The target is an MmcQ/YjbR family DNA-binding protein from Ornithobacterium rhinotracheale: MHIDQVRDLCLKLPFAEESMPFGENFLVFKIGGKMFALLFLTPGRRWINLKAEPSDVLKLKEEFATVMPAYHMNKKHWISVNFEEISPRDLADWVQQSYDLVKAKLPLKIRKNLI

The starting design is a 73-residue minibinder: GEEGADPIFTRDQLARFIRVIIKNDDDADLEVLARSAVRYGLSASELARAVRDVLSEDDFREIIRLYEETARQ

Structure prediction before any mutation:
């Protein structure tokens, strides 16, 4: 997928919010104030960091050569994926799963405002 | 060569990144962030300024302790 398609994939999720806290280098996608995706804009490198259950992190890294540990982040919970080298369906599923995982763990006070 | 997922940061960008992770990721790992700060050449004071108001007192002491321990290695 191209970067614009990946951005749209994240933003179409209900209540998803985008910010660019690092200027041109990174897009952060949040649900209920918590990050579910970090999209890197570094020239020549096209990847996105996504959250997954720890057991799924291990399985994905074993199954897909394009899935790597998320640098600078908690590697038990985050993967890094080259979005130009993975099928659009797999990427869409993983973005959705990251979103669902983060949303499900939000405090009830926050979650009840996300219909 | 380079790690495929390793972004290129200036010191200021890394300080901002650490702050963003602490604020927005409930699974933030203070040891990983402290090691990143040392690797990219943030001073202890630069790290402290980035995170003091977004960490509990206990977690703030812990990340600084981890930074200092890492820097001695």
């Amino acid at each position: 997928m191209h970067i614009d398609q990946v951005r749209d994939l994240c933003l179409k999720l209900p209540f998803a919010e985008e910010s660019m806290p690092f200027g041109e280098n990174f897009l952060v996608f949040k649900i209920g104030g918590k990050m579910f995706a970090l999209l890197f804009l570094t020239p020549g490198r096209r990847w996105i960091n996504l959250k997954a259950e720890p057991s799924d992190v291990l399985k994905l890294k074993e199954e897909f050569a394009t899935v790597m540990p998320a640098y600078h982040m908690n590697k038990k919970h985050w993967i890094s994926v080259n979005f130009e080298e993975i099928s659009p369906r797999d990427l869409a599923d993983w973005v959705q799963q990251s979103y669902d995982l983060v949303k499900a763990k939000l405090p009830l006070k926050i979650r009840k405002n996300l219909i | 060569g380079e790690e495929g997922a390793d972004p290129i940061f200036t010191r200021d960008q890394l300080a901002r990144f650490i702050r963003v992770i602490i604020k927005n990721d409930d699974d933030a790992d203070l040891e990983v962030l402290a090691r990143s700060a040392v690797r990219y050449g943030l001073s202890a004071s630069e790290l402290a300024r980035a995170v003091r108001d977004v960490l509990s007192e206990d977690d703030f002491r812990e990340i600084i302790r981890l930074y200092e321990e890492t820097a001695r290695q």

The site combines target strands, which carry Phe26, Lys34, Met35, Phe40, Trp47, Lys51 and Trp78, with loops around Phe22 and His72. The binder's N-terminal loop lies across target Phe40, Trp47 and Tyr71, and its first helix meets Pro21, Phe22 and Met35. An acidic binder loop then pairs with target Lys34 and Lys51, and the second helix leans on His72. All structures and binding effects here are predictions from modelling, not experimental measurements. Each round mutates the incumbent, the best design so far, and is compared with it.

Round 1 makes Y40H in the second helix, and the variant ranks level with the starting design. Tyrosine and histidine both rest against target His72, so the smaller ring appears to do the same job. Tyr40 stays.

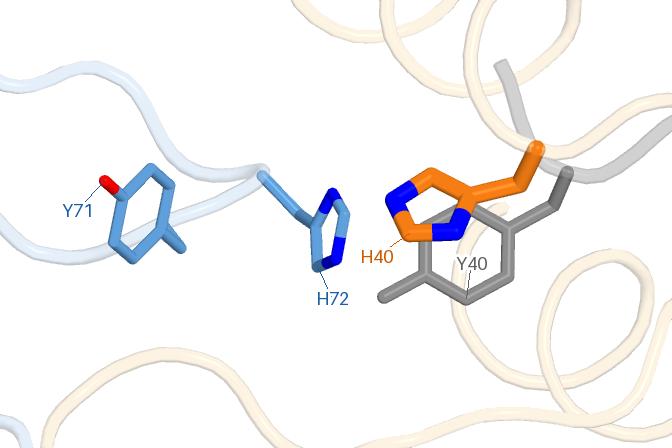
Y40H beside target Tyr71 and His72, with the old side chain in gray, the new one in orange and target residues in blue. In every panel, a dashed line is a polar contact in that particular model; the description keeps to bonds found in a majority of the models.

Round 2 puts A5V in the N-terminal loop, and predicted affinity is essentially unchanged. Alanine touches target Trp47, whereas valine touches Tyr71. That tyrosine also gains binder Tyr40 as a neighbour and loses Pro7, which looks like an even trade. The mutation is dropped.

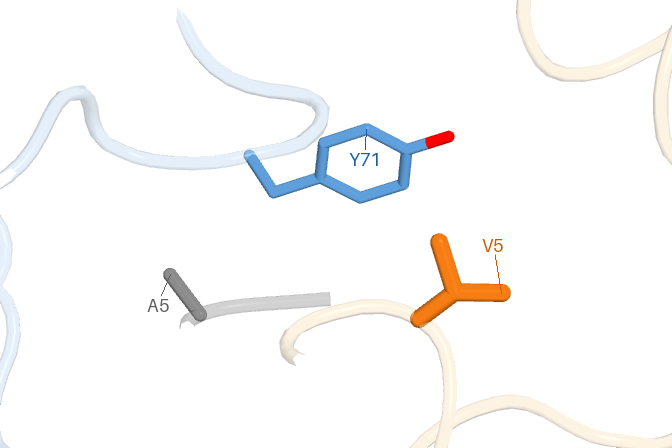
A5V near target Tyr71, with the old binder overlaid on the new pose.

Round 3 combines A5Y and D6Y, and the pair scores alongside the incumbent. Binder Tyr5 keeps the contact with target Trp47, adds Met68 and Tyr71, and makes backbone-mediated hydrogen bonds with Trp47 and Pro69. Binder position 6 stays against target Tyr71 but exchanges its backbone hydrogen bond to Arg45 for bonds to Asn49 and the Tyr71 backbone. The richer network earns nothing, perhaps because new hydrogen bonds must repay the loss of bound water. Neither mutation is kept.

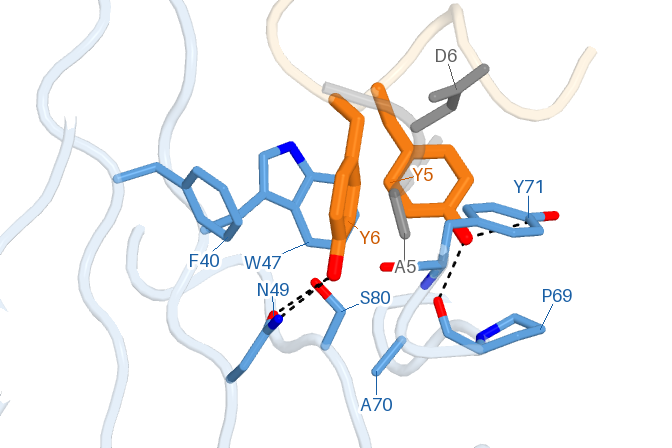
A5Y and D6Y among target Trp47, Asn49, Pro69 and Tyr71, with the old binder overlaid on the new pose.

With E3Q and G4M in round 4, the ranking again holds steady. Binder Glu3 only grazes target Tyr71, and glutamine finds no lasting partner. Met4 settles against target Arg45, which glycine merely brushed. These positions seem peripheral, and the incumbent stands.

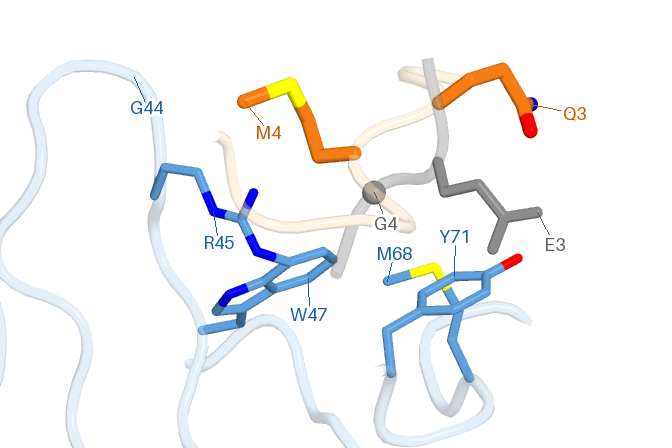
G4M and E3Q near target Arg45, Trp47, Met68 and Tyr71.

Round 5, D6I, leaves predicted affinity about where it was. Isoleucine preserves the contact with target Tyr71 and the backbone hydrogen bond to Arg45, and both it and binder Phe17 now reach target Phe40. The charge at position 6 appears dispensable, but the added nonpolar contact brings no advantage, so Asp6 remains.

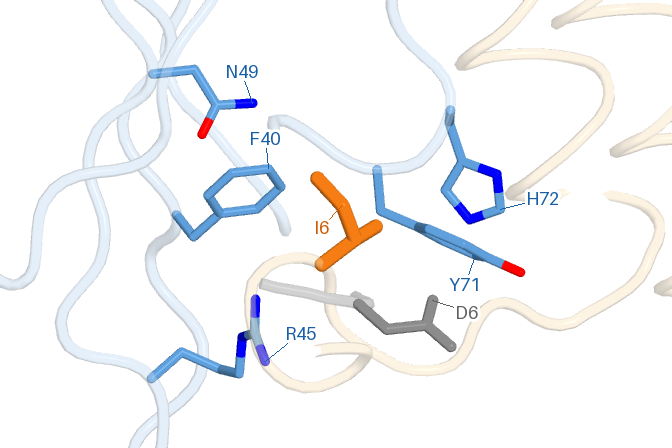
D6I with target Phe40, Arg45 and Tyr71.

Round 6 tries A5W, which scores on a par with the incumbent. The indole extends from target Trp47 to Thr66 and Met68, and binder Phe17 picks up target Phe40. The contacts do not explain why the extra coverage goes unrewarded. Ala5 is retained.

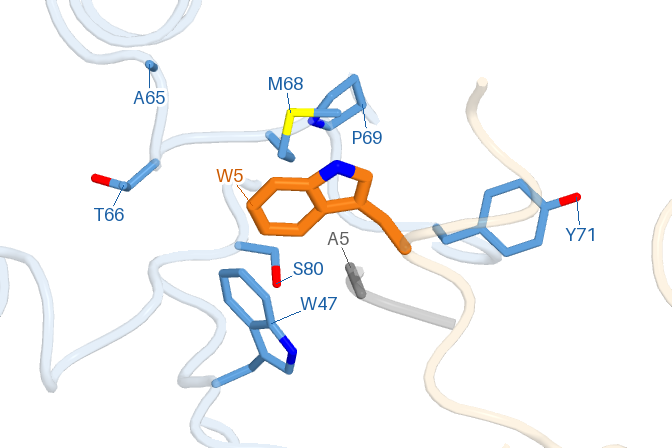
A5W alongside target Trp47, Thr66 and Met68.

Round 7 pairs A5D with D25N in the acidic loop, and predicted affinity decreases. Binder Asp5 loses hold of target Trp47. Asn25 still lies against target Trp78 but lacks the aspartate's hydrogen bond to it and the salt bridge to Lys51, although binder Asp27 now bonds to Trp78. Losing the charge pair is a plausible cause, as is placing a carboxylate beside an aromatic surface. The round cannot separate them, and both mutations are discarded.

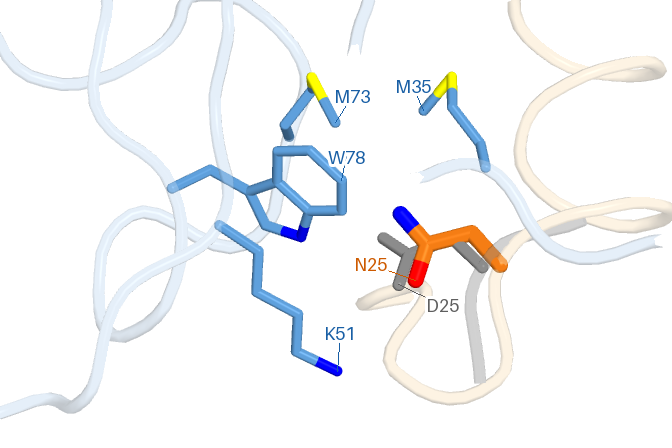
D25N near target Lys51, Met73 and Trp78.

In round 8, A5F ranks no better or worse than the incumbent. Phenylalanine touches target Trp47 just as alanine does, further suggesting that size matters little at position 5. The starting design remains the incumbent.

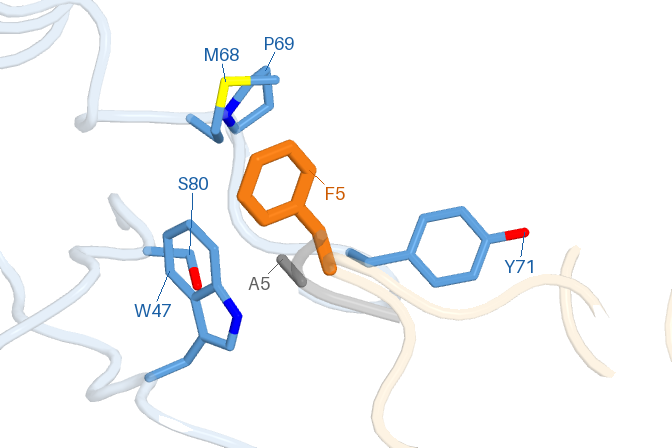
A5F beside target Trp47, Met68 and Tyr71.

Round 9 brings A5Q and P7W, with little change in predicted affinity. Binder Gln5 keeps target Trp47 and hydrogen-bonds to the Pro69 backbone. Trp7 retains the proline's contacts with target Phe40, Tyr71 and His72 while adding Arg45 and Trp47. A wider footprint in this loop again makes no clear difference, and neither mutation goes forward.

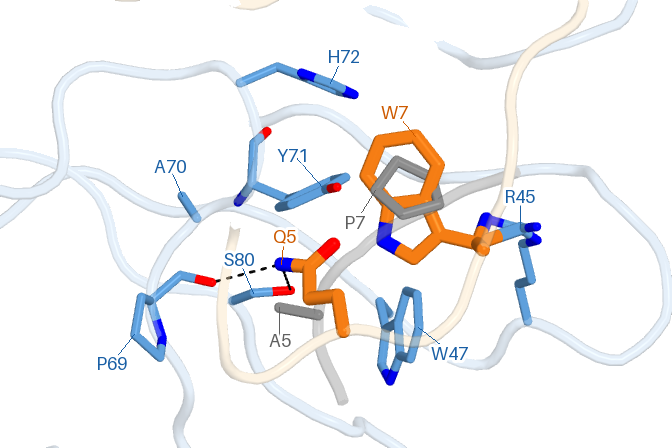
P7W and A5Q among target Arg45, Trp47, Pro69 and Tyr71, with the old binder overlaid on the new pose.

Round 10 places N24F at the end of the first helix, and the variant outperforms the incumbent in silico. Asparagine contributes a main-chain hydrogen bond with target Met35. Phenylalanine preserves it and lays its ring against target Pro21 and Lys30. The proline ring and the lysine's methylene chain offer nonpolar surface, and covering it next to an existing backbone anchor probably explains the gain. N24F is carried forward.

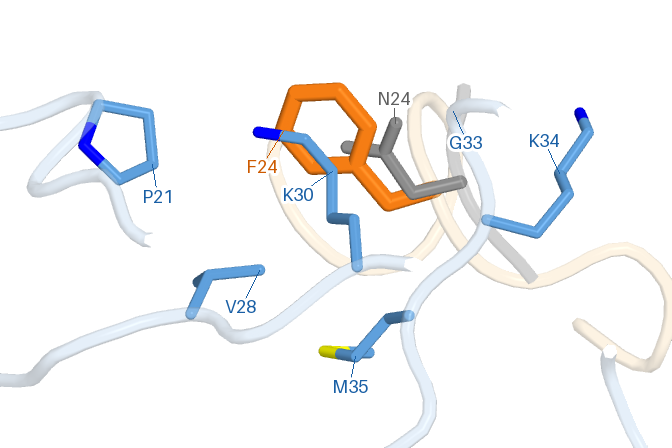
N24F with target Pro21, Lys30 and Met35.

Round 11 adds P7F and V20M, and the result ties with the new incumbent. Binder Pro7 touches only target Phe40 in this background, while Phe7 also meets Phe26, Arg45 and His72. In the first helix, Met20 keeps target Phe22 but trades the valine's Pro21 and Phe26 for Val28 and Met35. Gains and losses may cancel, and both mutations are set aside.

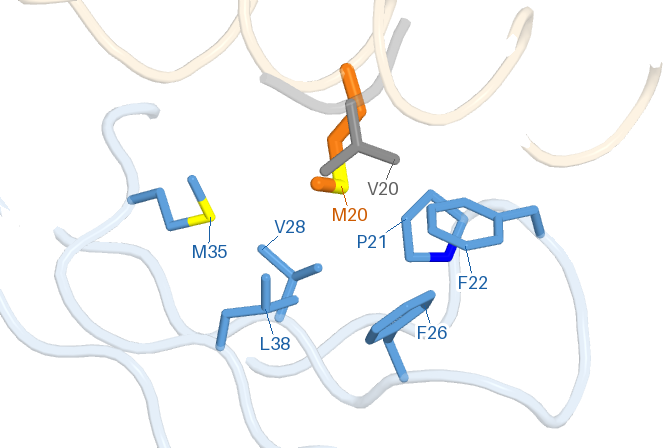
V20M among target Pro21, Phe22, Phe26, Val28 and Met35.

Round 12 makes F17Y and F24N, and predicted affinity is far lower. Binder Asn24 holds on to target Met35 but gives up Pro21 and Lys30, undoing round 10. Tyr17, in the first helix, keeps the phenylalanine's contacts with target Phe26, Leu38, Phe40 and His72, and adds hydrogen bonds to Asn49 and the Tyr71 backbone. The size of the drop suggests that a hydroxyl in these largely nonpolar surroundings has its own cost, though F17Y is not tested alone. The incumbent keeps both phenylalanines.

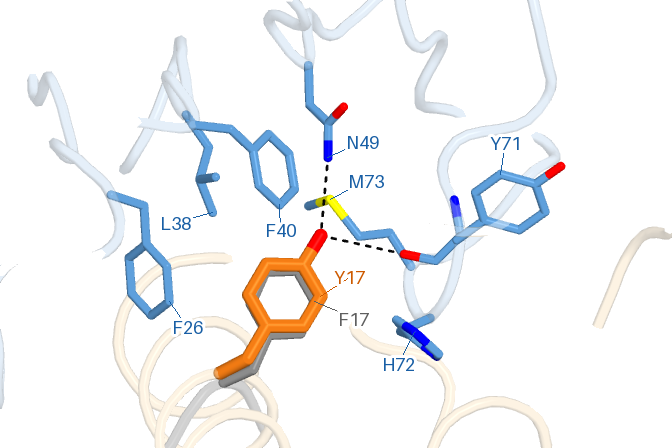
F17Y surrounded by target Phe26, Leu38, Phe40, Asn49, Tyr71 and His72.

Round 13 tests D6P, which scores about the same as the incumbent. Proline rests on target Tyr71 as aspartate does. The loop apparently tolerates a more constrained backbone here, but the mutation is not adopted in this round.

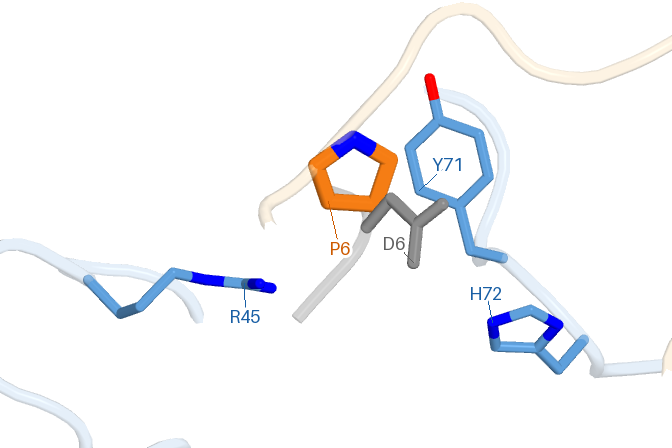
D6P near target Arg45, Tyr71 and His72.

Round 14 joins D6P with V20F, and predicted affinity increases. Binder Pro6 still touches target Tyr71. Phe20 gives up target Phe26 but keeps Pro21 and Phe22 while reaching Val28 and Met35. Nearby, binder Ile8 gains target Phe26 and Tyr71, the Pro7 backbone bonds to Arg45, and binder Phe17 loses Phe26 and Leu38.

Because D6P alone is neutral, V20F is the likely source of the gain, although the two could cooperate. Methionine in round 11 also reached target Val28 and Met35 but let go of Pro21, so a rigid ring spanning the patch may be what counts. Both mutations enter the incumbent.

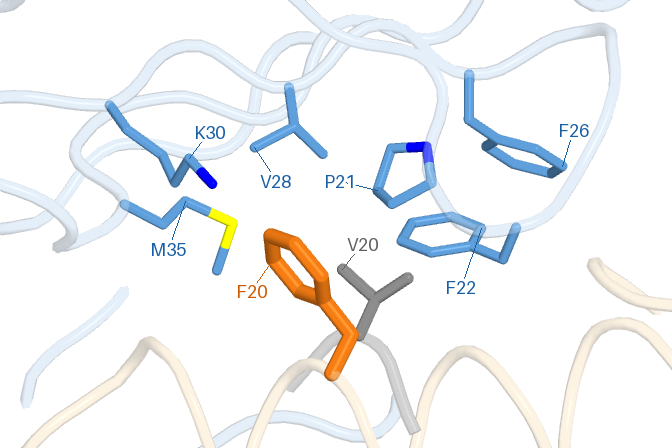
V20F among target Pro21, Phe22, Val28 and Met35.

Round 15 introduces E2D and L14M, and the variant scores above the incumbent. Near the N-terminus, binder Asp2 keeps the glutamate's salt bridge to target Lys75 and its hydrogen bond to the His72 backbone. It loses the bond to the His72 side chain but nestles against Tyr71 and His72. In the first helix, Leu14 has no stable target contact, whereas Met14 reaches His72. A closer fit around that histidine could come from either mutation, and both are kept.

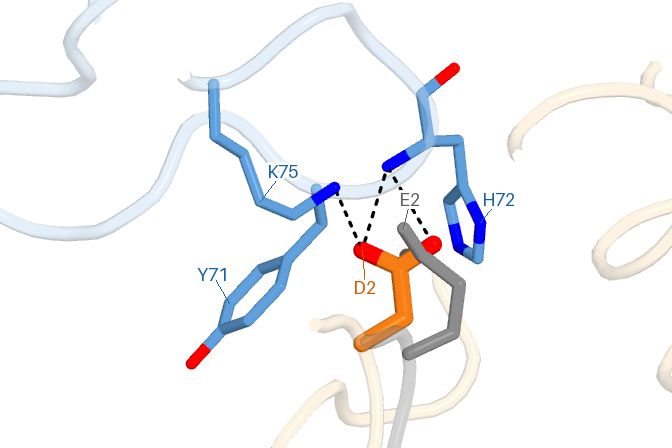
E2D beside target Tyr71, His72 and Lys75.

G4E, in round 16, does not move the ranking appreciably. Glycine and glutamate alike only skim target Tyr71, and the new charge finds no partner. Gly4 stays.

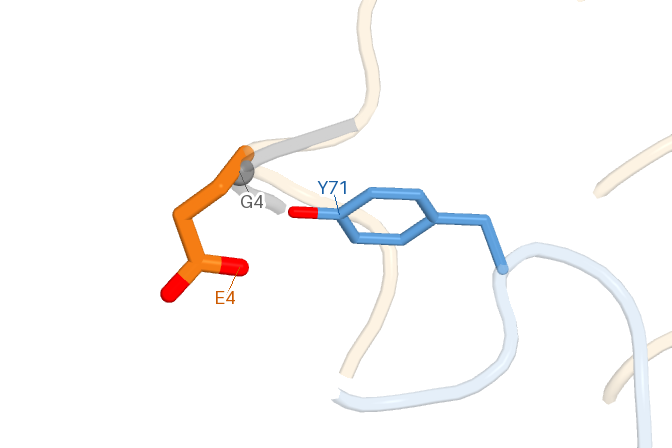
G4E near target Tyr71.

Round 17 applies D2E and P6E, and the variant ranks worse. Binder Glu2 keeps target Lys75 and regains the hydrogen bond to the His72 side chain, but fits less snugly against that residue. Pro6, which in this incumbent lies against target Arg45, Trp47 and Tyr71, gives way to a glutamate with only a backbone bond to Arg45. Lost nonpolar contact at either position could be responsible. Since aspartate and proline tie in round 13, negative charge at position 6 is unlikely to be the whole explanation. Neither mutation is retained.

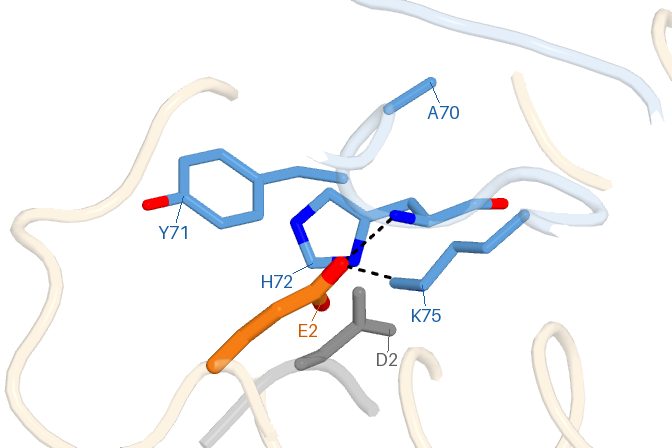
D2E with target Tyr71, His72 and Lys75.

In round 18, F24L with V32L underperforms in silico. Binder Leu24 keeps target Lys30 and the backbone bond to Met35, and adds Phe22. Leu32, in the second helix, meets target His72 and Met73 as valine does. The N-terminal loop also shifts, with binder Pro6 leaving target Arg45 and Tyr71. The contacts at the mutated positions do not explain the decline. Leucine may fit less well than a flat ring at 24, or may crowd position 32. The incumbent is unchanged.

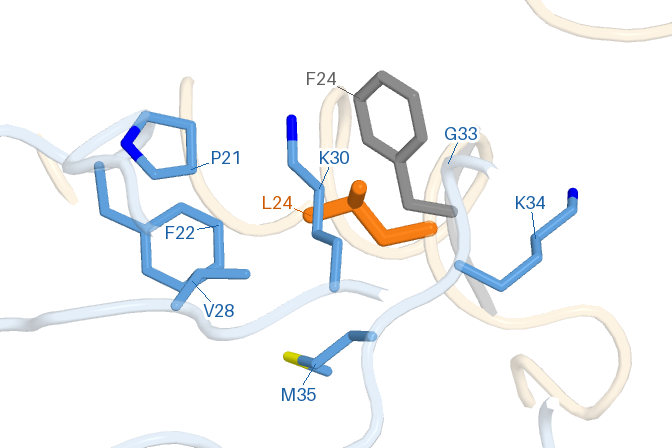
F24L near target Pro21, Phe22, Lys30 and Met35.

The best design overall comes from round 15, carries E2D, D6P, L14M, V20F and N24F, and ranks far better than the start, with a confidently predicted interface: GDEGAPPIFTRDQMARFIRFIIKFDDDADLEVLARSAVRYGLSASELARAVRDVLSEDDFREIIRLYEETARQ

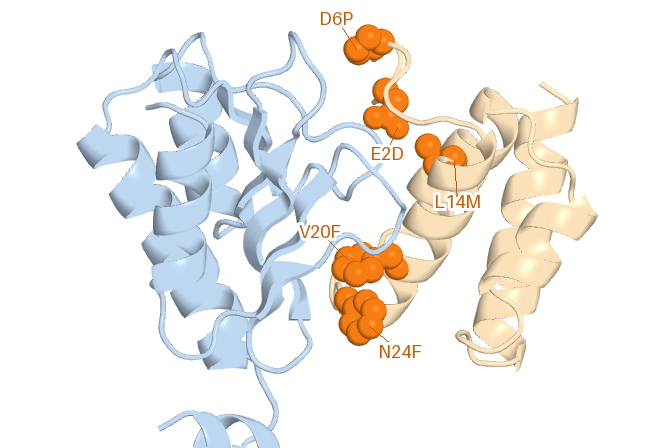
The whole final complex, with the target in pale blue, the binder in pale orange and side chains that differ from the start as orange spheres.

Against this target, the predictions favor aromatic, nonpolar side chains along the binder's first helix. The clearest case is Phe24, which covers target Lys30 while its backbone bonds to Met35, followed by Phe20, which spans Pro21, Phe22, Val28 and Met35. Position 17 is best left as phenylalanine. In the acidic loop, the models support keeping binder Asp25 and Asp27 paired with target Lys51, and Asp26 with Lys34, although only Asp25 is varied. Around target His72, they favor the short acid Asp2 together with the flexible, nonpolar Met14, alongside the existing Val32, Ser36 and a ring at position 40.

Extra bulk or hydrogen bonds at binder positions 3 to 7 bring no predicted benefit by themselves, and proline is acceptable at 6. The changes to avoid, each seen only within a pair of mutations, are replacing Phe24 with a smaller residue, adding a hydroxyl at 17, neutralizing Asp25, enlarging Val32, lengthening Asp2, and placing aspartate at 5 or glutamate at 6.